How can a nanobody grip a helical surface where acidic side chains lie beside small hydrophobic patches? Carboxylates need polar partners to make up for the water they lose on burial, while nonpolar atoms need a close fit. The target posing this problem is a response regulator from Alphaproteobacteria.

Target sequence: MAGQTAPPLRLQNVRVLLVEDESLIGMLLELAFVEAGATVIGPLSQLEDAVLAAQEDSFDVAVLDVDLNGKDAYPAADVLEDRGIPFVFHTGHGTKRELRASYPTAPVIKKPTPPEEIITQLAKLV

Starting nanobody: EVQLVESGGGVVQPGGSLRLSCVASRIAVSIHGMAWYRQTPGNQRDWLATITRKGYILYADSVKGRFTVSRDNAKNTVYLQMNSLRPEDTALYYCRDLKDDYWGQGTLVTVSS

Backbone model:
């Protein structure tokens, strides 16, 4: 009888879309999510790639950087909202008021935040 | 049941124009994201354009500058205006409701040289 003594990993079998334009941050989050049991789509650094993935790929939850090389990630957020896929914003600046007005159900996680805290938020959404 | 019905396809010369329509029933195009795709036999559907619920519009590079998506909420219709058509645009064209993932039956566009 295999498997009955260990709990599943916190993101076991969770498919995560990761949108992040800073390569070191993207790599660290990807590694942390995979270690937590997730399959990661990304990190995607370009808005156009993020929108395409948001509408075409199969996944359960997303993490969106608000600023993608000087472009706002809102078109990708709008596609996720249109599809009913939960997501969190992962942002470096105090844009919370604007994000709450436009996307009231999406948690906003400020940079820097330990990956474990992001994983906790993702696990609550799935 | 939701239905999406594409129309406006036909045969056109290279360089010509066509306007495709996607009429929706049982959903309001004003509150759903809508997208256009095309497909050739034996291939996967290729994304062309999206108009989101909030009005953001995006195009695939292959059609940017030639195709325009728009929405008429009063007619519950999404349009794809296709200009400067090329033989490689020959395909079956579909609209898609992003929220509930419904697809139309497709309308055939043939661009013959």
């Amino acid at each position: 009888m295999a498997g009955q003594t260990a709990p599943p990993l916190r993101l076991q079998n969770v498919r995560v879309l990761l949108v992040e334009d800073e390569s070191l941050i993207g790599m660290l989050l990807e590694l942390a999510f995979v270690e937590a049991g997730a399959t990661v789509i990304g990190p995607l650094s370009q808005l156009e790639d993020a929108v395409l993935a948001a509408q075409e790929d199969s996944f359960d939850v997303a993490v969106l950087d608000v600023d993608l090389n000087g472009k706002d990630a809102y078109p990708a957020a709008d596609v996720l909202e249109d599809r009913g896929i939960p997501f969190v914003f992962h942002t470096g600046h105090g844009t919370k008021r604007e994000l709450r007005a436009s996307y009231p159900t999406a948690p906003v996680i400020k940079k820097p935040t330990p990956p474990e805290e992001i994983i906790t938020q993702l696990a609550k959404l799935v | 049941e939701v239905q999406l019905v594409e129309s406006g396809g036909g045969v056109v010369q290279p360089g010509g124009s066509l306007r495709l329509s996607c009429v929706a029933s049982r959903i309001a195009v004003s509150i759903h994201g809508m997208a256009w795709y095309r497909q050739t036999p034996g291939n996967q559907r290729d994304w062309l354009a999206t108009i989101t619920r909030k009005g953001y519009i995006l195009y695939a590079d292959s059609v940017k500058g030639r195709f325009t998506v728009s929405r008429d909420n009063a007619k519950n219709t999404v349009y794809l205006q296709m200009n400067s058509l090329r033989p490689e645009d020959t395909a079956l064209y579909y609209c898609r409701d992003l929220k509930d993932d419904y697809w139309g039956q497709g309308t055939l566009v043939t661009v013959s040289s």

Every structure and outcome here is computed, and none is measured. Residues are numbered sequentially along each chain, without an antibody scheme. Each candidate makes one or more swaps in the template, the best design so far, and is compared with it.

## Candidate 1: G33S

Q: Binder G33, in CDR1, only grazes the target's D82. What does serine do there?

A: Computed binding goes up. S33 hydrogen-bonds to D82 through both backbone and side chain, suggesting that a small donor suits this carboxylate, although other contacts shift too. This candidate becomes the template.

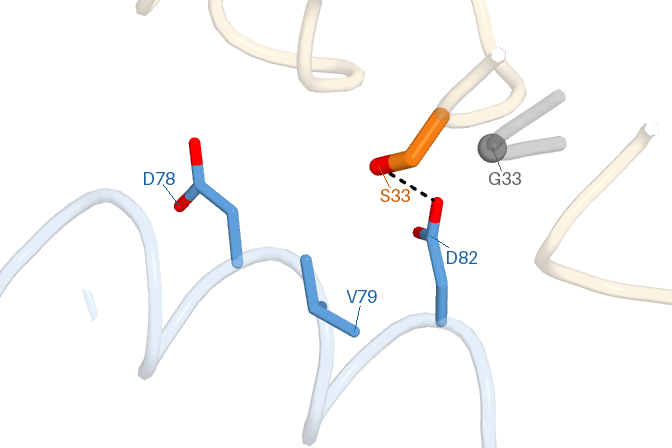
G33S near target D78, V79 and D82, with the old side chain gray, the new one orange and target residues blue. Throughout, dashed lines are the polar contacts of just the one model drawn; the description keeps to bonds found in a majority of the models.

## Candidate 2: T52R

Q: In CDR2, binder T52 rests against target P75 and D78 and hydrogen-bonds to D78. How does arginine fare?

A: Predicted affinity is far lower, and no reliable pose emerges. Despite the nearby acid, a long, charged side chain may be hard to accommodate here.

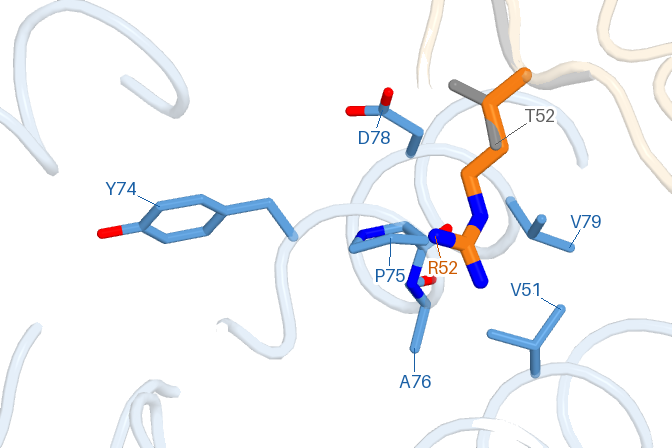
T52R, laid onto the earlier design's pose, near target P75, D78 and V79.

## Candidate 3: L98H

Q: The binder's CDR3 sets L98 against target Q55. What happens with histidine?

A: This candidate is predicted to bind much worse, and its placement is uncertain. A polar ring may be a poor substitute for leucine's hydrocarbon surface.

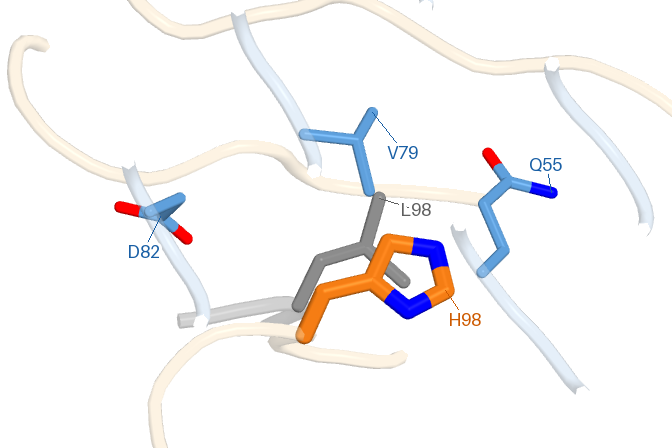
L98H with target Q55, V79 and D82.

## Candidate 4: Y56H, Y59M, L98H

Q: In CDR2, binder Y56 lies against target Y74, P75 and D78, and Y59 brushes target E48. What if they become histidine and methionine, while L98, beside target Q55, becomes histidine?

A: Computed binding goes down sharply. H56 and H98 hydrogen-bond to target D78 and Q55 respectively, M59 finds no lasting partner, and binder K54 loses its salt bridge to D78. L98H could account for the drop, given its effect alone, so the other swaps cannot be judged.

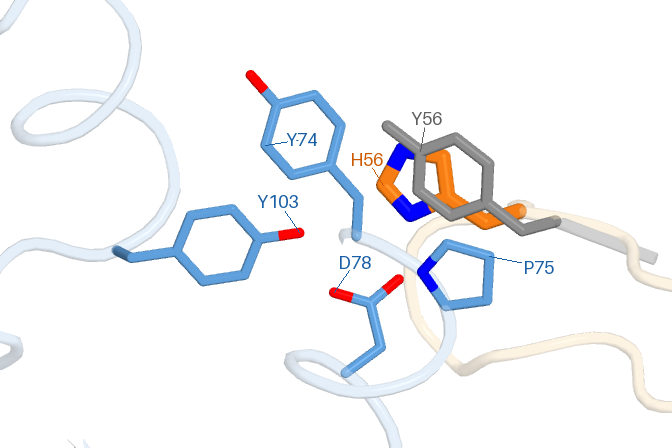
Y56H with target Y74, P75 and D78.

## Candidate 5: K54H

Q: Binder K54, in CDR2, forms salt bridges with target D78 and E81 and a hydrogen bond to the target's S102 backbone. What does histidine change?

A: Predicted affinity is about the same, so the template stays. H54 gives up those links but still lies against D78 and hydrogen-bonds to it. A positive charge appears optional here.

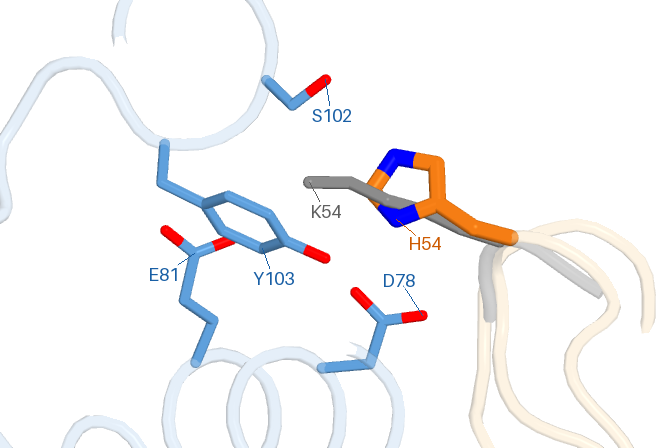
K54H with target D78, E81 and S102.

## Candidate 6: L98Y

Q: What if tyrosine replaces binder L98 against target Q55?

A: The candidate is predicted to bind far worse. Y98 keeps the contact and adds a hydrogen bond to Q55, while the binder's framework Y37 loses its own bond to that residue. As with histidine, a polar group may cost more to bury here than it repays.

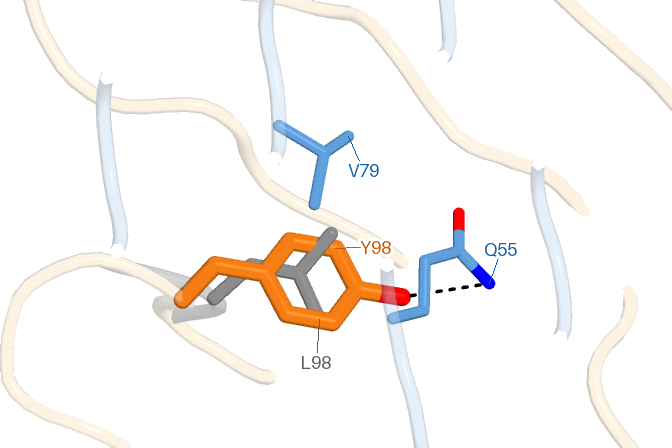
L98Y with target Q55 and V79.

## Candidate 7: Y56F

Q: Binder Y56 covers target Y74, P75 and D78. What does removing its hydroxyl do?

A: Computed binding holds steady, and the template is unchanged. F56 touches the same residues, so the ring probably supplies what matters.

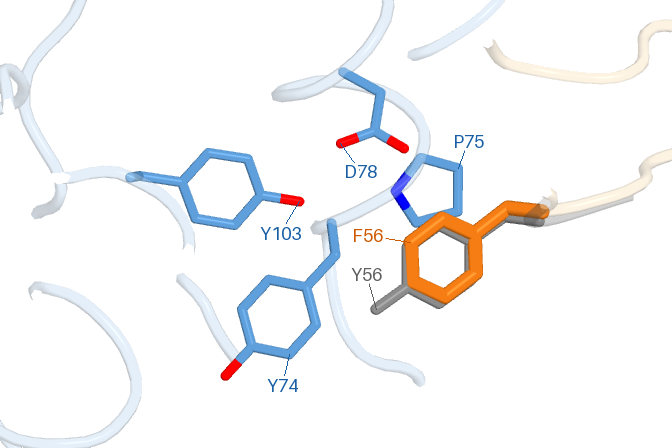
Y56F with target Y74, P75 and D78.

## Candidate 8: L58F

Q: Binder L58, in CDR2, nestles among target L47, E48, V51 and P75. How does phenylalanine compare?

A: Predicted affinity is lower. F58 keeps V51 and P75 but loses L47 and E48. A flat, rigid ring seems to fit this patch less well than branched leucine.

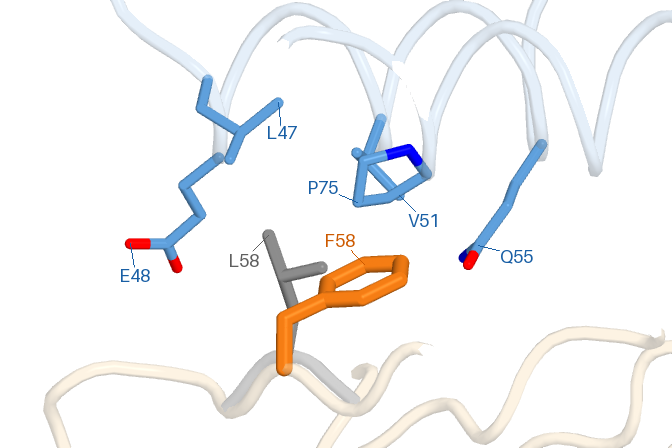
L58F with target L47, E48, V51 and P75.

## Candidate 9: S33R, R96H, L98Y

Q: Binder S33 hydrogen-bonds to target D82, while in CDR3, R96 pairs with target E56 and L98 meets target Q55. What follows from arginine, histidine and tyrosine, respectively?

A: Computed binding goes down steeply, with no trustworthy pose. L98Y is already costly alone. Crowding at 33 and a lost salt bridge at 96 may add to that, but neither is isolated.

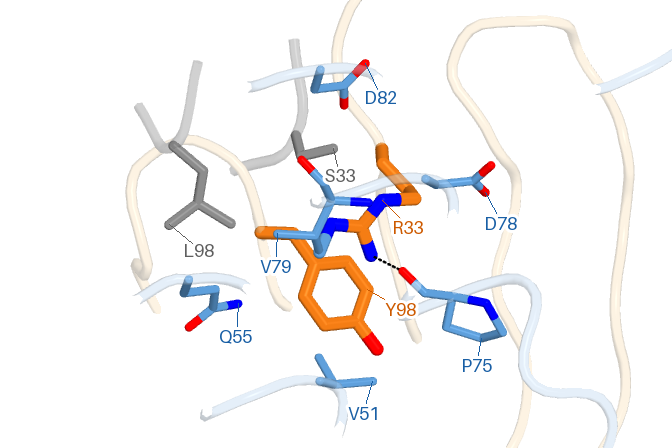
S33R and L98Y with target Q55, V79 and D82.

## Candidate 10: K99H

Q: Binder K99, in CDR3, leans on target D82. What is the effect of histidine?

A: The candidate is predicted to bind about as well, and the template stays. H99 keeps the contact and adds a backbone hydrogen bond to D82, while binder R96 gains one to the target's Q55 backbone. Why these bring no gain is unclear.

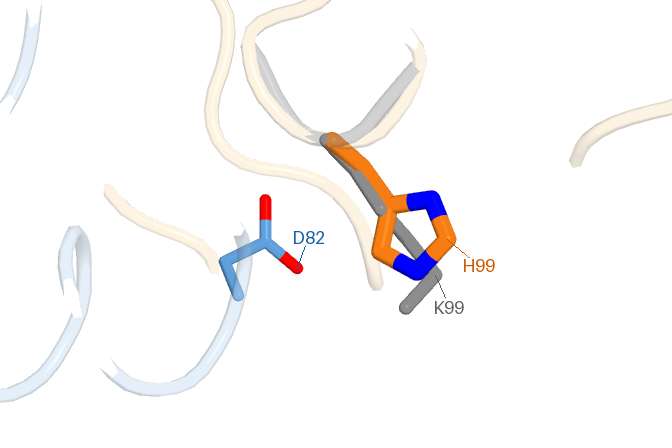
K99H beside target D82.

## Candidate 11: S33N

Q: Binder S33 bonds to target D82 through backbone and side chain. How does asparagine do in its place?

A: Predicted affinity is much lower, and the binder has no dependable placement. Asparagine can donate hydrogen bonds too, so its greater size is the likelier problem.

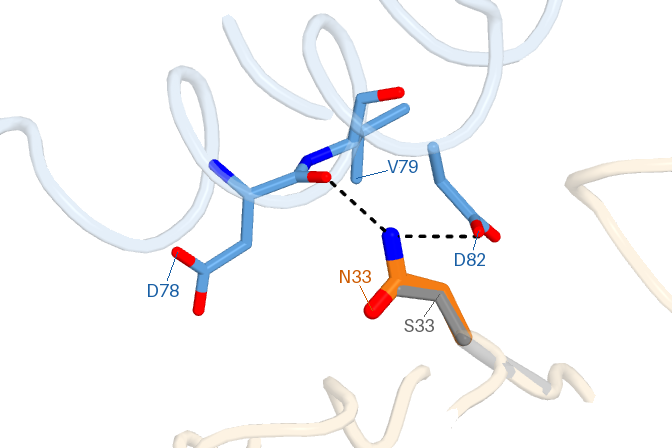
S33N with target D78, V79 and D82.

## Candidate 12: K54R, Y56D, K99V

Q: Binder K54 pairs with target D78 and E81, Y56 covers target Y74, P75 and D78, and K99 touches target D82. What do arginine, aspartate and valine do in these places?

A: This combination is predicted to bind far worse and yields no convincing pose. Y56D is a plausible cause, since it trades a packing ring for a negative charge near D78, but it is not tested alone.

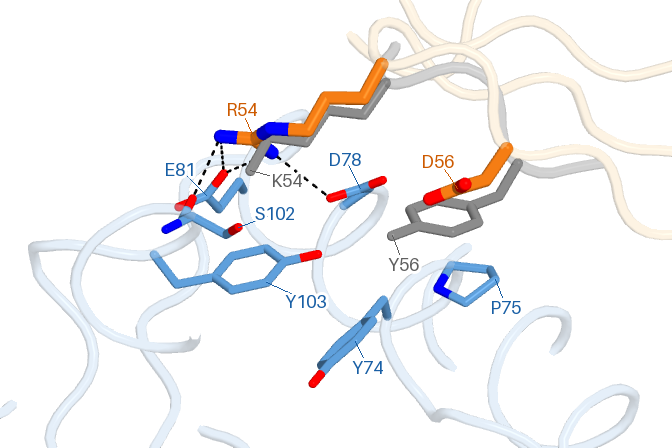
K54R and Y56D with target Y74, P75, D78 and E81.

## Candidate 13: K99R

Q: Binder K99 touches target D82 without forming a salt bridge. What about arginine?

A: Computed binding is essentially unchanged, as is the template. R99 simply rests on D82 as well. With lysine, histidine and arginine performing alike, this position seems tolerant.

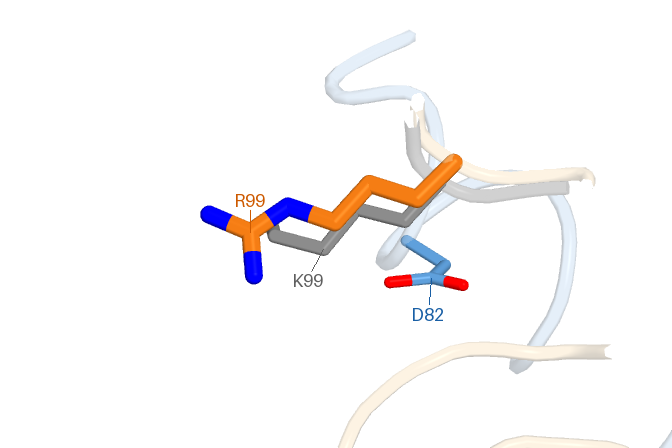
K99R beside target D82.

## Candidate 14: K54R, Y56W, Y59S

Q: Binder K54 bridges target D78 and E81, Y56 sits on target Y74, P75 and D78, and Y59 skims target E48. How do arginine, tryptophan and serine fare together?

A: Predicted affinity stays level, so the template is kept. R54 retains lysine's links and reaches target Y103. W56 holds Y74 and P75 but not D78, S59 makes no stable contact, and binder L58 loses P75. Each swap may be harmless, or gains and losses may cancel.

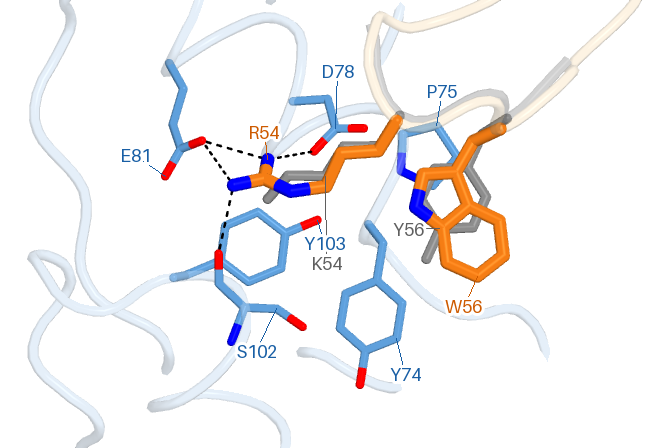
K54R and Y56W with target Y74, P75, D78, E81 and Y103.

## Candidate 15: T52L

Q: Binder T52 touches target P75 and hydrogen-bonds to target D78. What happens with leucine, which has no hydroxyl?

A: Computed binding goes up. The new leucine sits against target P75 and V79, and binder Y56 now reaches target L47 and V51. This hydrophobic packing apparently outweighs the loss of several polar links, including threonine's bond to D78 and binder K54's links to target E81 and S102. The candidate becomes the template, carrying G33S and T52L.

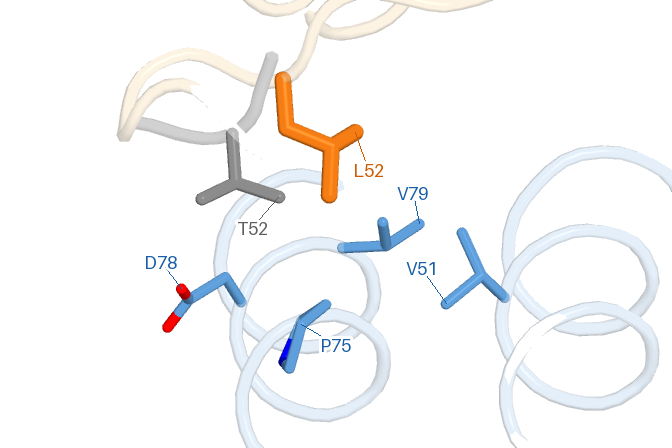
T52L with target V51, P75, D78 and V79.

## Candidate 16: A35D

Q: Binder A35, in CDR1, is just within reach of target Q55. What does aspartate do there?

A: Predicted affinity is far lower, and no credible pose is found. The swap probably buries a charge in a tight space facing an already acidic surface.

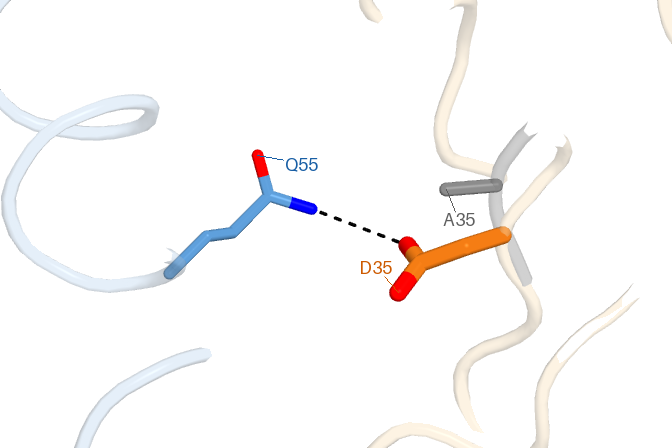
A35D beside target Q55.

## Candidate 17: S33G, K54R, L98F

Q: Binder S33 hydrogen-bonds to target D82, K54 pairs with target D78, and L98 meets target Q55. What comes of glycine, arginine and phenylalanine, respectively?

A: The candidate is predicted to bind far better and becomes the template. G33 bonds to D82 through its backbone, and R54 keeps the D78 salt bridge while hydrogen-bonding to target Y103. F98 spans target Q55 and V79, and binder H32 settles against D82. A nonpolar ring at 98 may offer packing without the burial cost of histidine or tyrosine, but no single swap can be credited.

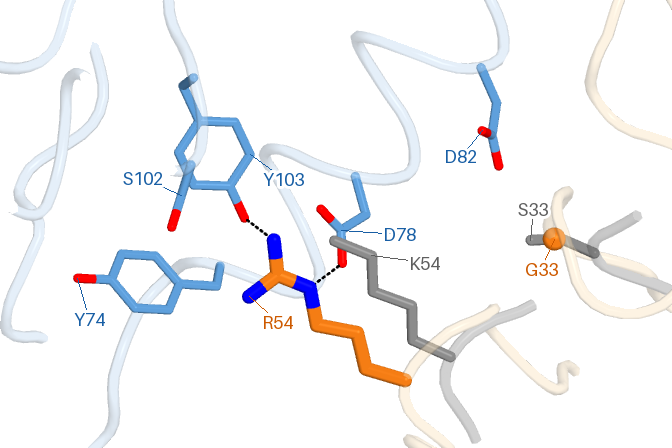
K54R and S33G with target D78, D82 and Y103.

## What this target wants

Candidate 17 is the best design overall, with a confidently modelled interface and far higher predicted affinity than the start. It carries T52L, K54R and L98F, with position 33 back at glycine.

Final nanobody: EVQLVESGGGVVQPGGSLRLSCVASRIAVSIHGMAWYRQTPGNQRDWLATILRRGYILYADSVKGRFTVSRDNAKNTVYLQMNSLRPEDTALYYCRDFKDDYWGQGTLVTVSS

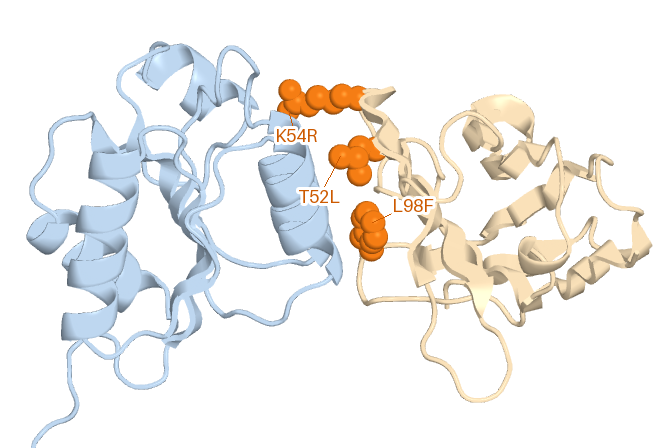
The final complex, with the target pale blue, the binder pale orange and side chains that differ from the start as orange spheres.

The predictions favor nonpolar packing on the target's L47, V51, P75 and V79. On the binder, that means leucine at 52 and 58, an aromatic ring at 56 and, in the best combination, phenylalanine at 98.

Around this patch, they favor polar partners for the target's acids. Binder R53 pairs with target D78 and E81, R54 with D78, and R96 with E56, although histidine at 54 does about as well as lysine. Binder 33 needs to stay small, as glycine or serine, against target D82. Binder Y37, W47 and T50, never varied, contact the target's L52, Q55 and E56, while binder 99 accepts several side chains.

The predictions disfavor arginine at binder 52, aspartate at 35, asparagine at 33, phenylalanine at 58 and polar rings at 98. Even on this acidic surface, an added positive charge or hydrogen bond appears to matter less than a side chain that fits.